# Designing a minibinder for a DUF2442 domain protein

Our target was a bacterial DUF2442 domain-containing protein, or possibly one domain of it.

Target sequence: MPDVTGVECLENHRLALTFEDGARRELDVTELVPFDGVFAPLRNQDYFRSVRVNSDIGTIVWPNGADFCPDVLYERSRPMGAAHAQTAGGAAARP

Its site combined short helices around Pro41 and Tyr47, a strand bearing Arg52, and a loop running from Trp62 through Pro63 and Asn64 to Cys69. Against it stood a helical binder of 88 residues.

Starting binder: SEAARAERLARMSPEELRKERVAEEVARILVENEIEIPVDVFDVIDLLLEGKEPEAVFREVAPDLEDERAIEEARKIIEIARRVVEAN

Predicted complex (target, then binder):
């Protein structure tokens, strides 16, 4: 199963994911888990938008350690349209 | 799940556990107090754990912030995280 290499926040609790095989997919995190326990902070939109990719484990994480298995992210997401096929790359990407 | 998280935590080094405790407590405080998050919380915590002073942390995570309210929120986040790091 491919690792996650990119994440972008869409509206509400939706994410656009890029996988290492080049797939671009979207999902709604509210459909994956109830927002309780370690996921309870996701109810807050600013906190939700703090998500980043952790390349060491190949998936998305939030600051408190909440994450998802990349297999689940791939299986539960849907293909995105071609509008997200272009990404800026290079050595000067995000810090 | 709670069970999967507990197994992951049981395998972590003391330093990884400390980071997890700090991150979890910081997240709770930020959300409970409805603090806006104009900076990367991962970076704030990492830099403080590296021993960086709060002002150096601010300059690194918020170099382009100009809005006075966002600056205030960023400084609150750094101070909250500093206290949590010191307590753990």
């Amino acid at each position: 199963m491919p690792d996650v290499t990119g994440v972008e926040c869409l509206e509400n609790h939706r994410l656009a994911l890029t996988f290492e095989d080049g797939a671009r997919r979207e999902l709604d995190v509210t459909e994956l888990v109830p927002f309780d326990g370690v996921f309870a902070p996701l109810r807050n939109q600013d906190y939700f938008r703090s998500v980043r990719v952790n390349s060491d484990i190949g998936t998305i994480v939030w600051p408190n350690g909440a994450d998802f298995c990349p297999d689940v992210l791939y299986e539960r997401s849907r293909p995105m349209g071609a509008a997200h096929a272009q990404t800026a790359g290079g050595a000067a990407a995000r810090p | 799940s709670e069970a999967a998280r507990a197994e992951r935590l049981a395998r972590m080094s003391p330093e990884e556990l400390r980071k997890e405790r700090v991150a979890e407590e910081v997240a709770r405080i930020l959300v409970e107090n409805e603090i806006e998050i104009p900076v990367d919380v991962f970076d704030v915590i990492d830099l403080l754990l590296e021993g960086k002073e709060p002002e150096a942390v601010f300059r690194e995570v918020a170099p382009d912030l100009e809005d006075e309210r966002a600056i205030e929120e960023a400084r609150k986040i750094i101070e909250i995280a500093r206290r949590v790091v010191e307590a753990n």

Every structure and binding effect you will meet here was computed, and none was measured. Mutations always refer to the binder, and each round began from the running best.

## The second helix and its neighbors

We began with Ala23Asn. The binder's alanine only grazed target Pro63 and Asn64. Of the two designs, the better predicted binder was the starting one, so it stayed. The variant had no reliable pose, but a larger side chain may have been hard to fit beside that loop.

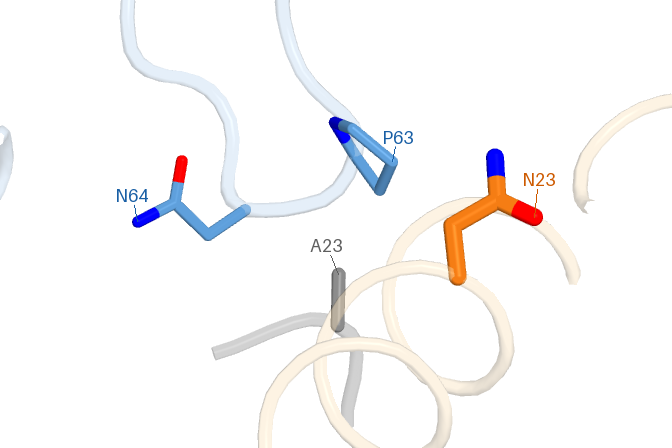
Ala23Asn near target Pro63 and Asn64, with the old side chain gray, the new one orange and target residues blue, as in all close-ups. The close-ups each come from a single predicted structure, whose polar contacts are dashed; the text follows the consensus of the predictions, so the two can differ.

Next came Glu36Ser, replacing a loop glutamate that lay near the like charge of target Asp46. The computed verdict was no change, and we kept the glutamate. You might expect relief from repulsion, but no benefit showed, and the variant's pose was too uncertain to say why.

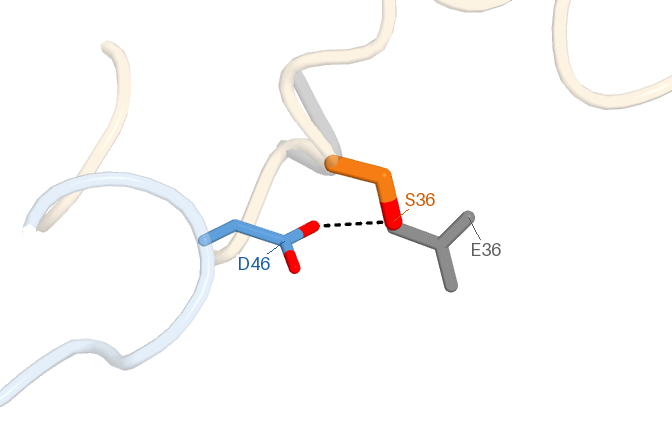
Glu36Ser beside target Asp46.

Glu24Asp shortened a side chain that scarcely reached target Asn64. The result was a large predicted gain, making this the running best. Asp24 packed against Asn64 and hydrogen-bonded to it, while the backbone of binder Ile37 gained a hydrogen bond to target Asp46. The shorter, less flexible side chain probably held its carboxylate at a better distance from the asparagine's amide.

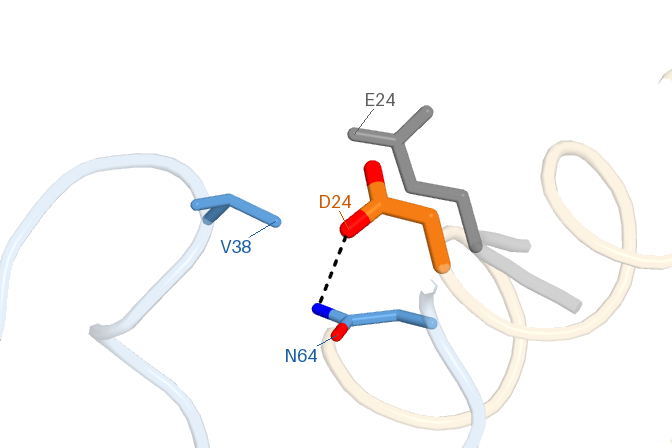
Glu24Asp with target Val38 and Asn64.

Then we had Arg8Ile/Glu20Arg/Val31Leu. Arg8, in the first helix, touched target Ile57 and formed a salt bridge with Asp67. Glu20 lay against target Gly65, and Val31 against Pro41 and Asn44. Predicted binding went up, and all three were carried forward. Ile8 still touched Ile57, Arg20 covered Asn64 and Gly65, and Leu31 met Arg43 and Asn44, while binder Arg5 took over the bridge to Asp67. Better packing may have helped, but this round could not assign the credit.

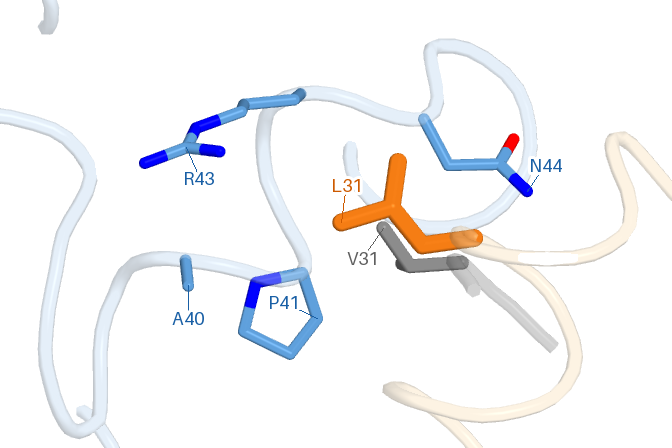
Val31Leu among target Ala40, Pro41, Arg43 and Asn44.

## Around Arg52 and the flanks of the site

Asp43Glu lengthened a residue in the third helix that formed a salt bridge with target Arg52. Between this variant and the running best, the prediction favored the running best. Glu43 hardly met the arginine. The charge was unchanged, so the extra carbon probably put it out of position.

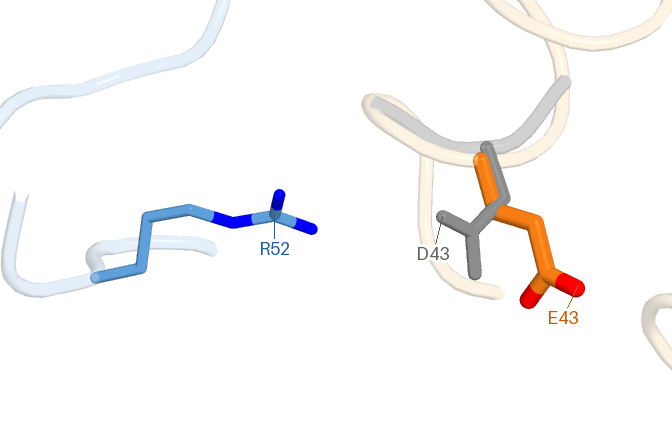
Asp43Glu beside target Arg52.

In Ala23Trp/Leu31Ala/Asp40Gln, Ala23 had rested on target Pro63 and Asn64, Leu31 on Arg43 and Asn44, and Asp40 had paired with Arg52. The modelled verdict was severe impairment, and we kept none of them. No trustworthy pose emerged. Crowding at 23, lost packing at 31 and lost charge at 40 were all plausible causes.

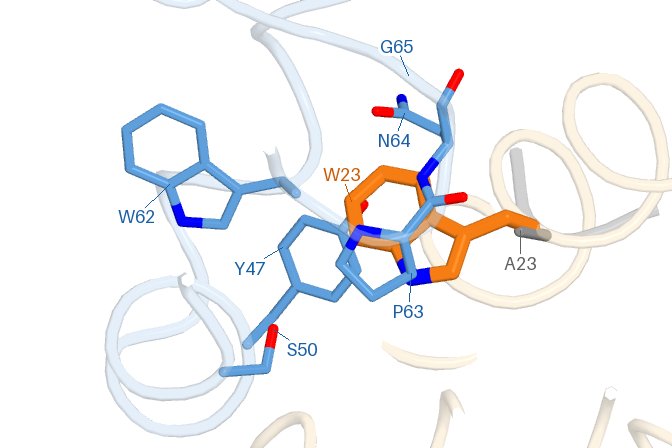
Ala23Trp, laid onto the earlier design's pose, near target Tyr47, Pro63 and Asn64.

Ser1Ala/Arg5Ala/Ile37Leu came next. Ser1 made a backbone hydrogen bond to target Asp3, and Arg5 touched Ile57 and paired with Asp67. Ile37 packed against target Asp46 and Tyr47, its backbone bonding to Asp46. The result was a large predicted loss relative to the running best, with no dependable pose. Alanine could not have kept Arg5's salt bridge, though the other mutations may also have mattered.

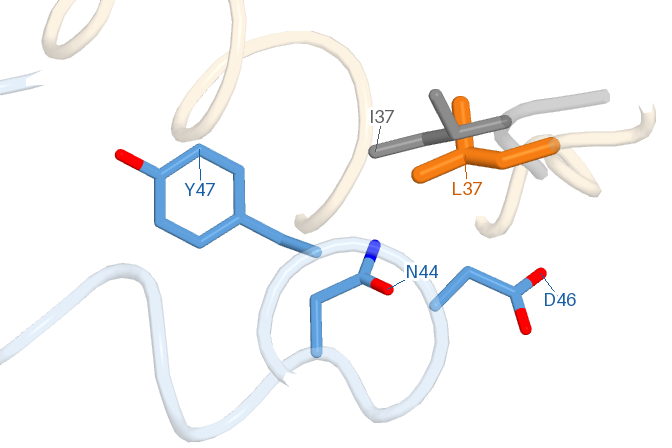
Ile37Leu with target Asn44, Asp46 and Tyr47.

Asp43Gln put a neutral amide in place of the aspartate paired with target Arg52. Predicted binding fell sharply. Gln43 found no lasting partner, and binder Leu31 traded target Asn44 for Ala40. Together with the glutamate result, this suggested that position 43 needed both a negative charge and a short reach.

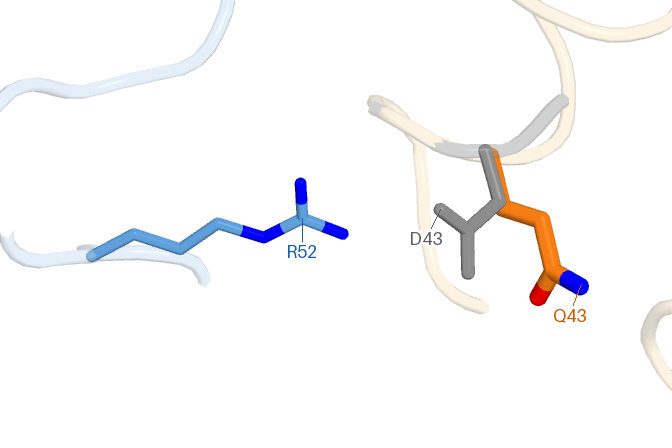
Asp43Gln beside target Arg52.

## The Pro63 patch and the first helix

Now consider Glu2Val/Arg20Gln/Phe42Tyr. Glu2 touched target Cys69, Arg20 lay along Asn64 and Gly65, and Phe42 nestled against Arg52, Val61, Trp62 and Pro63. The running best was by far the better predicted binder. The variant could not be placed with confidence. Tyrosine's hydroxyl might have been unwelcome in that largely nonpolar patch, but we could not single it out.

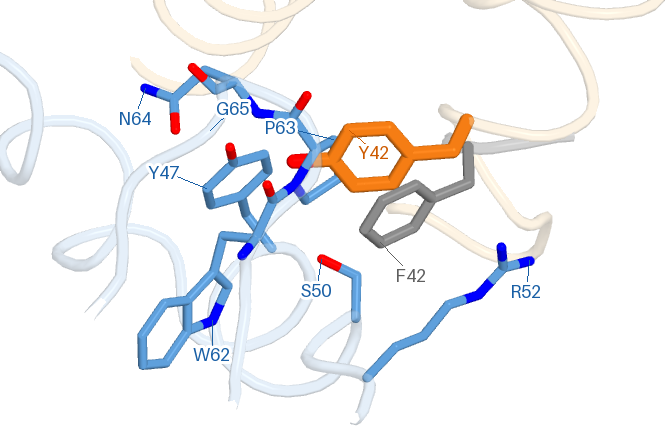
Phe42Tyr, laid onto the earlier design's pose, near target Arg52, Trp62 and Pro63.

Val41Leu enlarged a third-helix residue that touched target Pro63. The computed verdict was improvement, and this became the running best. Leu41 kept Pro63 and also reached target Tyr47, probably filling a nonpolar gap between the rings. Binder Glu36 again sat near target Asp46, without cancelling the gain.

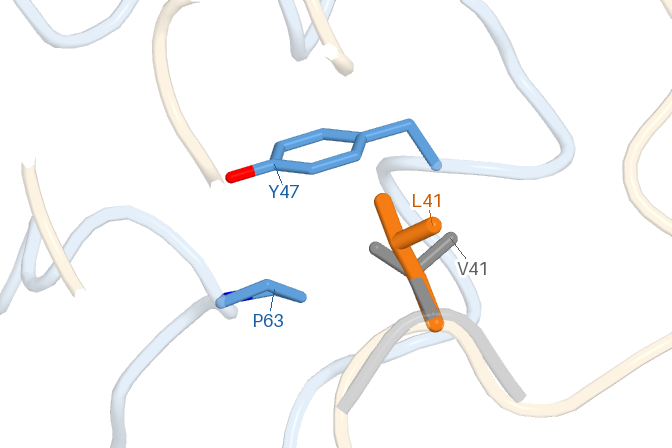
Val41Leu with target Tyr47 and Pro63.

Ile8Arg restored the original residue where isoleucine now touched target Asp56 and Ile57. The result was predicted parity, so Ile8 stayed. Arg8 touched only Ile57, and binder Glu2 left target Cys69. Either side chain apparently supplied enough nonpolar surface, which hinted that the earlier three-way gain owed more to position 20 or 31.

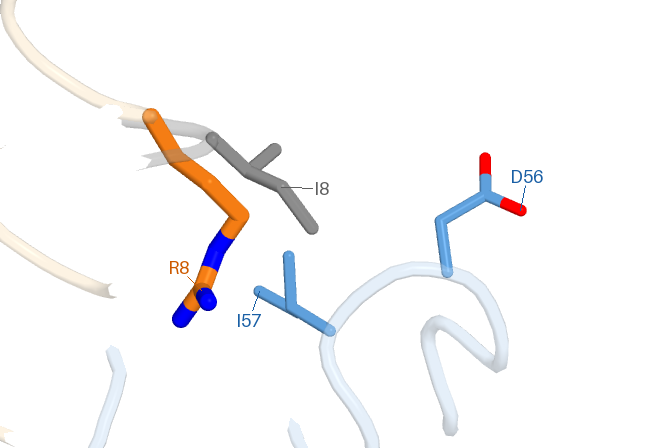
Ile8Arg near target Asp56 and Ile57.

Phe42Ile replaced the ring lying against target Arg52, Val61, Trp62 and Pro63. Modelled binding dropped steeply. Ile42 retained only Pro63, binder Leu41 lost that proline, and binder Asp43 lost its bridge to target Arg52. Being hydrophobic was apparently not enough, and the broad, flat ring may also have helped seat its neighbors.

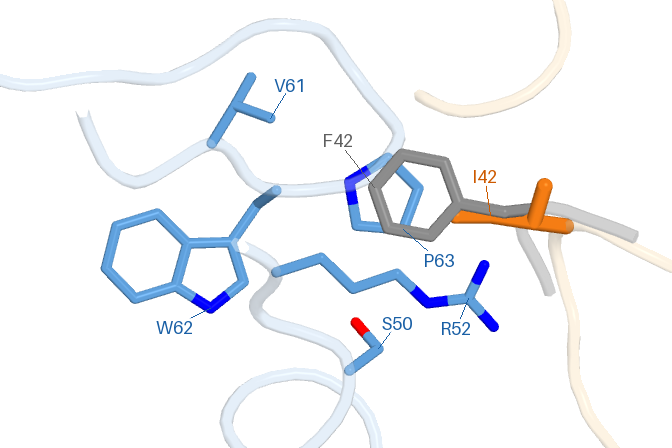
Phe42Ile among target Arg52, Val61, Trp62 and Pro63.

## From the Asn64 loop across the site

Arg20Ser shortened the side chain that stretched over target Asn64 and Gly65. Of the two designs, the running best was predicted to bind much better. Ser20 did hydrogen-bond to the Asn64 backbone. But binder Arg5 lost its bridge to target Asp67 and touched Val38, and binder Glu2 left Cys69. A new hydrogen bond seemingly could not make up for lost packing and a disturbed first helix.

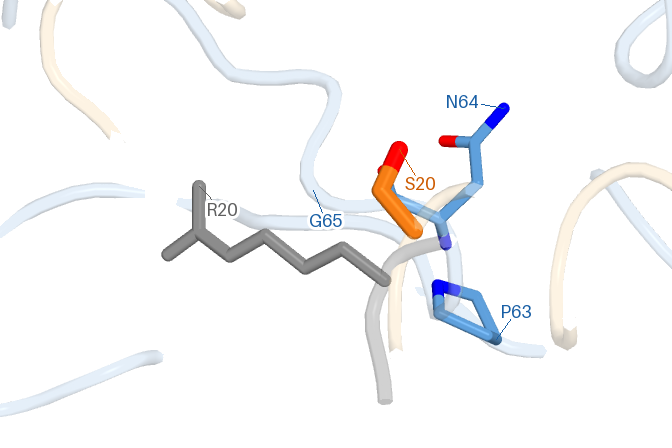
Arg20Ser with target Pro63, Asn64 and Gly65.

Glu2Asp trimmed the residue touching target Cys69. The predicted verdict was no change, and Glu2 remained. Asp2 sat near the like charge of target Asp71 at no evident cost, suggesting that this end of the helix contributed little.

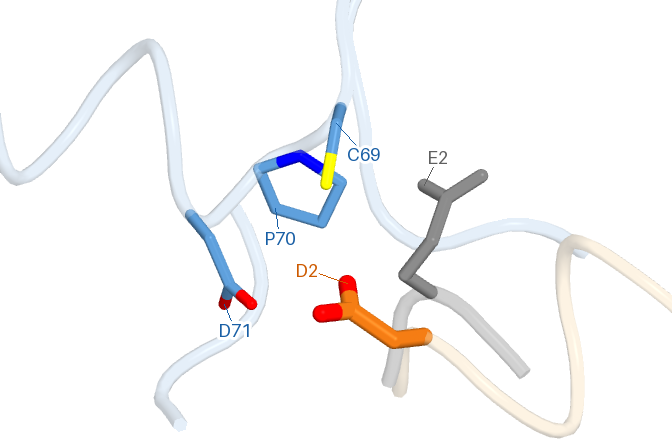
Glu2Asp near target Cys69, Pro70 and Asp71.

Leu31Phe introduced a ring where leucine met target Arg43 and Asn44. The result was a large computed loss. Phe31 touched Pro41 and Arg43 but no longer Asn44, and binder Glu2 again left target Cys69. The ring may have been too bulky for a spot that had accommodated valine and leucine.

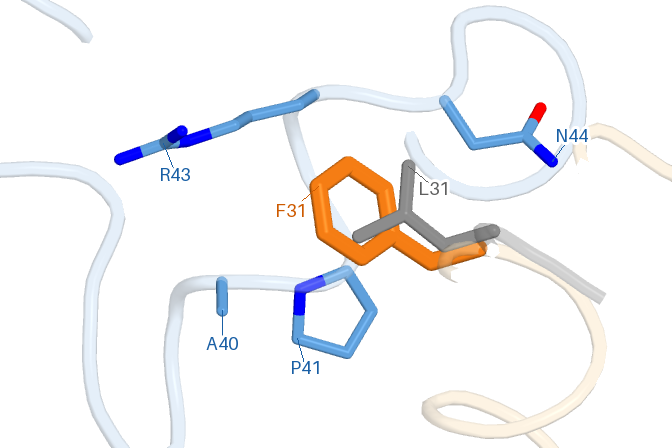
Leu31Phe among target Ala40, Pro41, Arg43 and Asn44.

Phe42Gly removed the side chain that contacted target Arg52, Val61, Trp62 and Pro63. Predicted binding went down heavily. Gly42 made no persistent contact and binder Leu41 lost Pro63, although binder Ile37 picked up target Asn44. As with isoleucine, the patch was probably left underfilled, and glycine may also have loosened the helix.

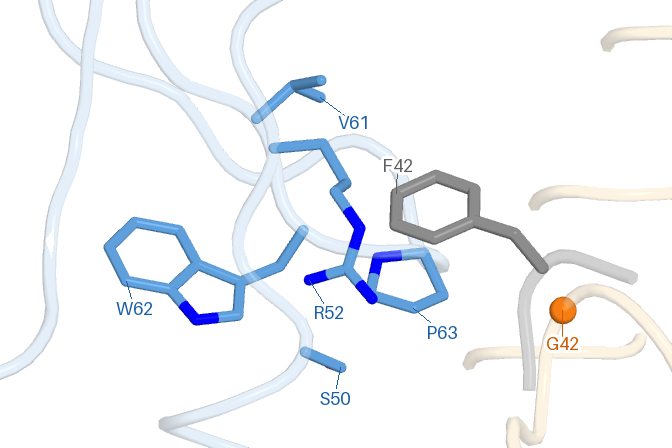
Phe42Gly among target Arg52, Val61, Trp62 and Pro63.

Asp24Ser changed the residue that packed on and hydrogen-bonded to target Asn64. The better predicted binder, by a wide margin, was the running best. Ser24 only brushed Asn64, and binder Arg28 lost its hydrogen bond to the target's Gly37 backbone, while Leu31 gained Ala40. Serine was probably too short here, just as glutamate had seemed too long.

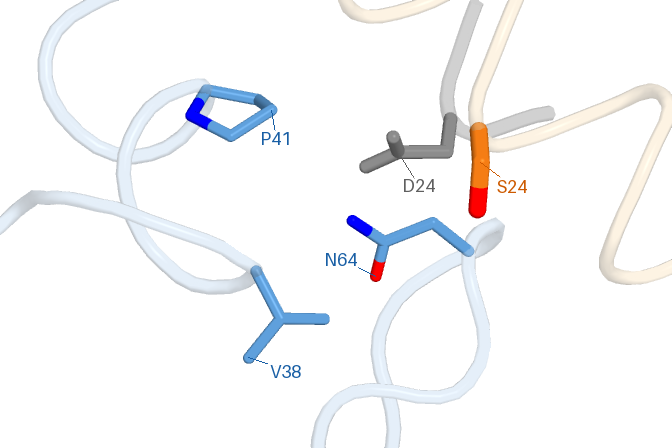
Asp24Ser with target Val38, Pro41 and Asn64.

In Arg28Gln/Leu30Phe/Ile35Met, Arg28 had bonded to the target's Gly37 backbone, Leu30 had grazed Asn44, and Ile35 had bonded to Asn44 through its own backbone. The modelled verdict was no change, so none was adopted. Gln28 packed against target Pro41, Phe30 remained marginal, and Met35 kept the backbone bond. Elsewhere, binder Leu31 gained target Ala40, while Glu2 left Cys69 and Glu36 left Asp46. These positions may have been permissive, or their effects may have cancelled.

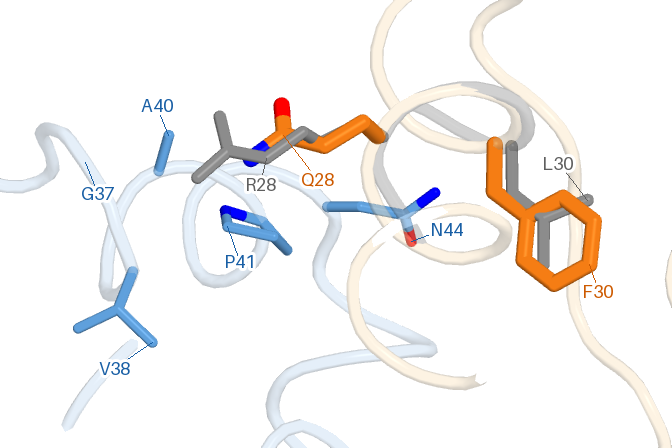
Arg28Gln and Leu30Phe near target Gly37, Pro41 and Asn44.

Ala27Leu/Leu31Lys/Phe42Leu altered an alanine against target Pro41 and Tyr47, the leucine against Arg43 and Asn44, and the ring in the Pro63 patch. The result was a large predicted loss, with no credible pose. Losing the ring had already proved costly, but crowding at 27 or a lysine near target Arg43 could also have contributed.

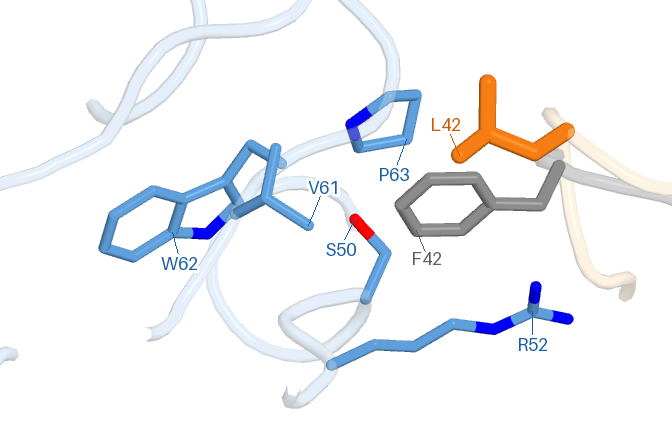
Phe42Leu, laid onto the earlier design's pose, near target Arg52, Val61, Trp62 and Pro63.

## The interface as a whole

The overall best design carried Arg8Ile/Glu20Arg/Glu24Asp/Val31Leu/Val41Leu. It was predicted to bind far better than the starting design, with a confidently modelled interface.

Final binder: SEAARAEILARMSPEELRKRRVADEVARILLENEIEIPVDLFDVIDLLLEGKEPEAVFREVAPDLEDERAIEEARKIIEIARRVVEAN

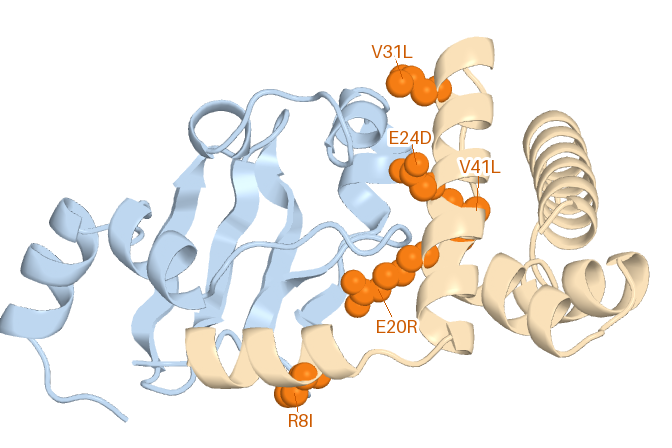
The final complex, with the target pale blue, the binder pale orange and side chains that differ from the start as orange spheres.

So what did this target want? The predictions favored phenylalanine at binder position 42, against target Arg52, Val61, Trp62 and Pro63, with leucine at 41 spanning Tyr47 and Pro63. They favored aspartate at 24 for target Asn64 and at 43 for target Arg52, with longer or neutral substitutes faring worse at both. Arginine suited position 20, along the Asn64 loop, and a medium-sized aliphatic residue such as leucine suited 31.

The binder's small alanines at 23 and 27, Ile37, and the salt bridges from Arg5 and Asp40 also belonged to this interface, though only position 23 was tested alone. Positions 2, 8 and 36 looked more forgiving. Above all, the predictions argued against removing the ring at 42, adding one at 31, shortening 20 to serine, or altering the length or charge of the aspartates at 24 and 43.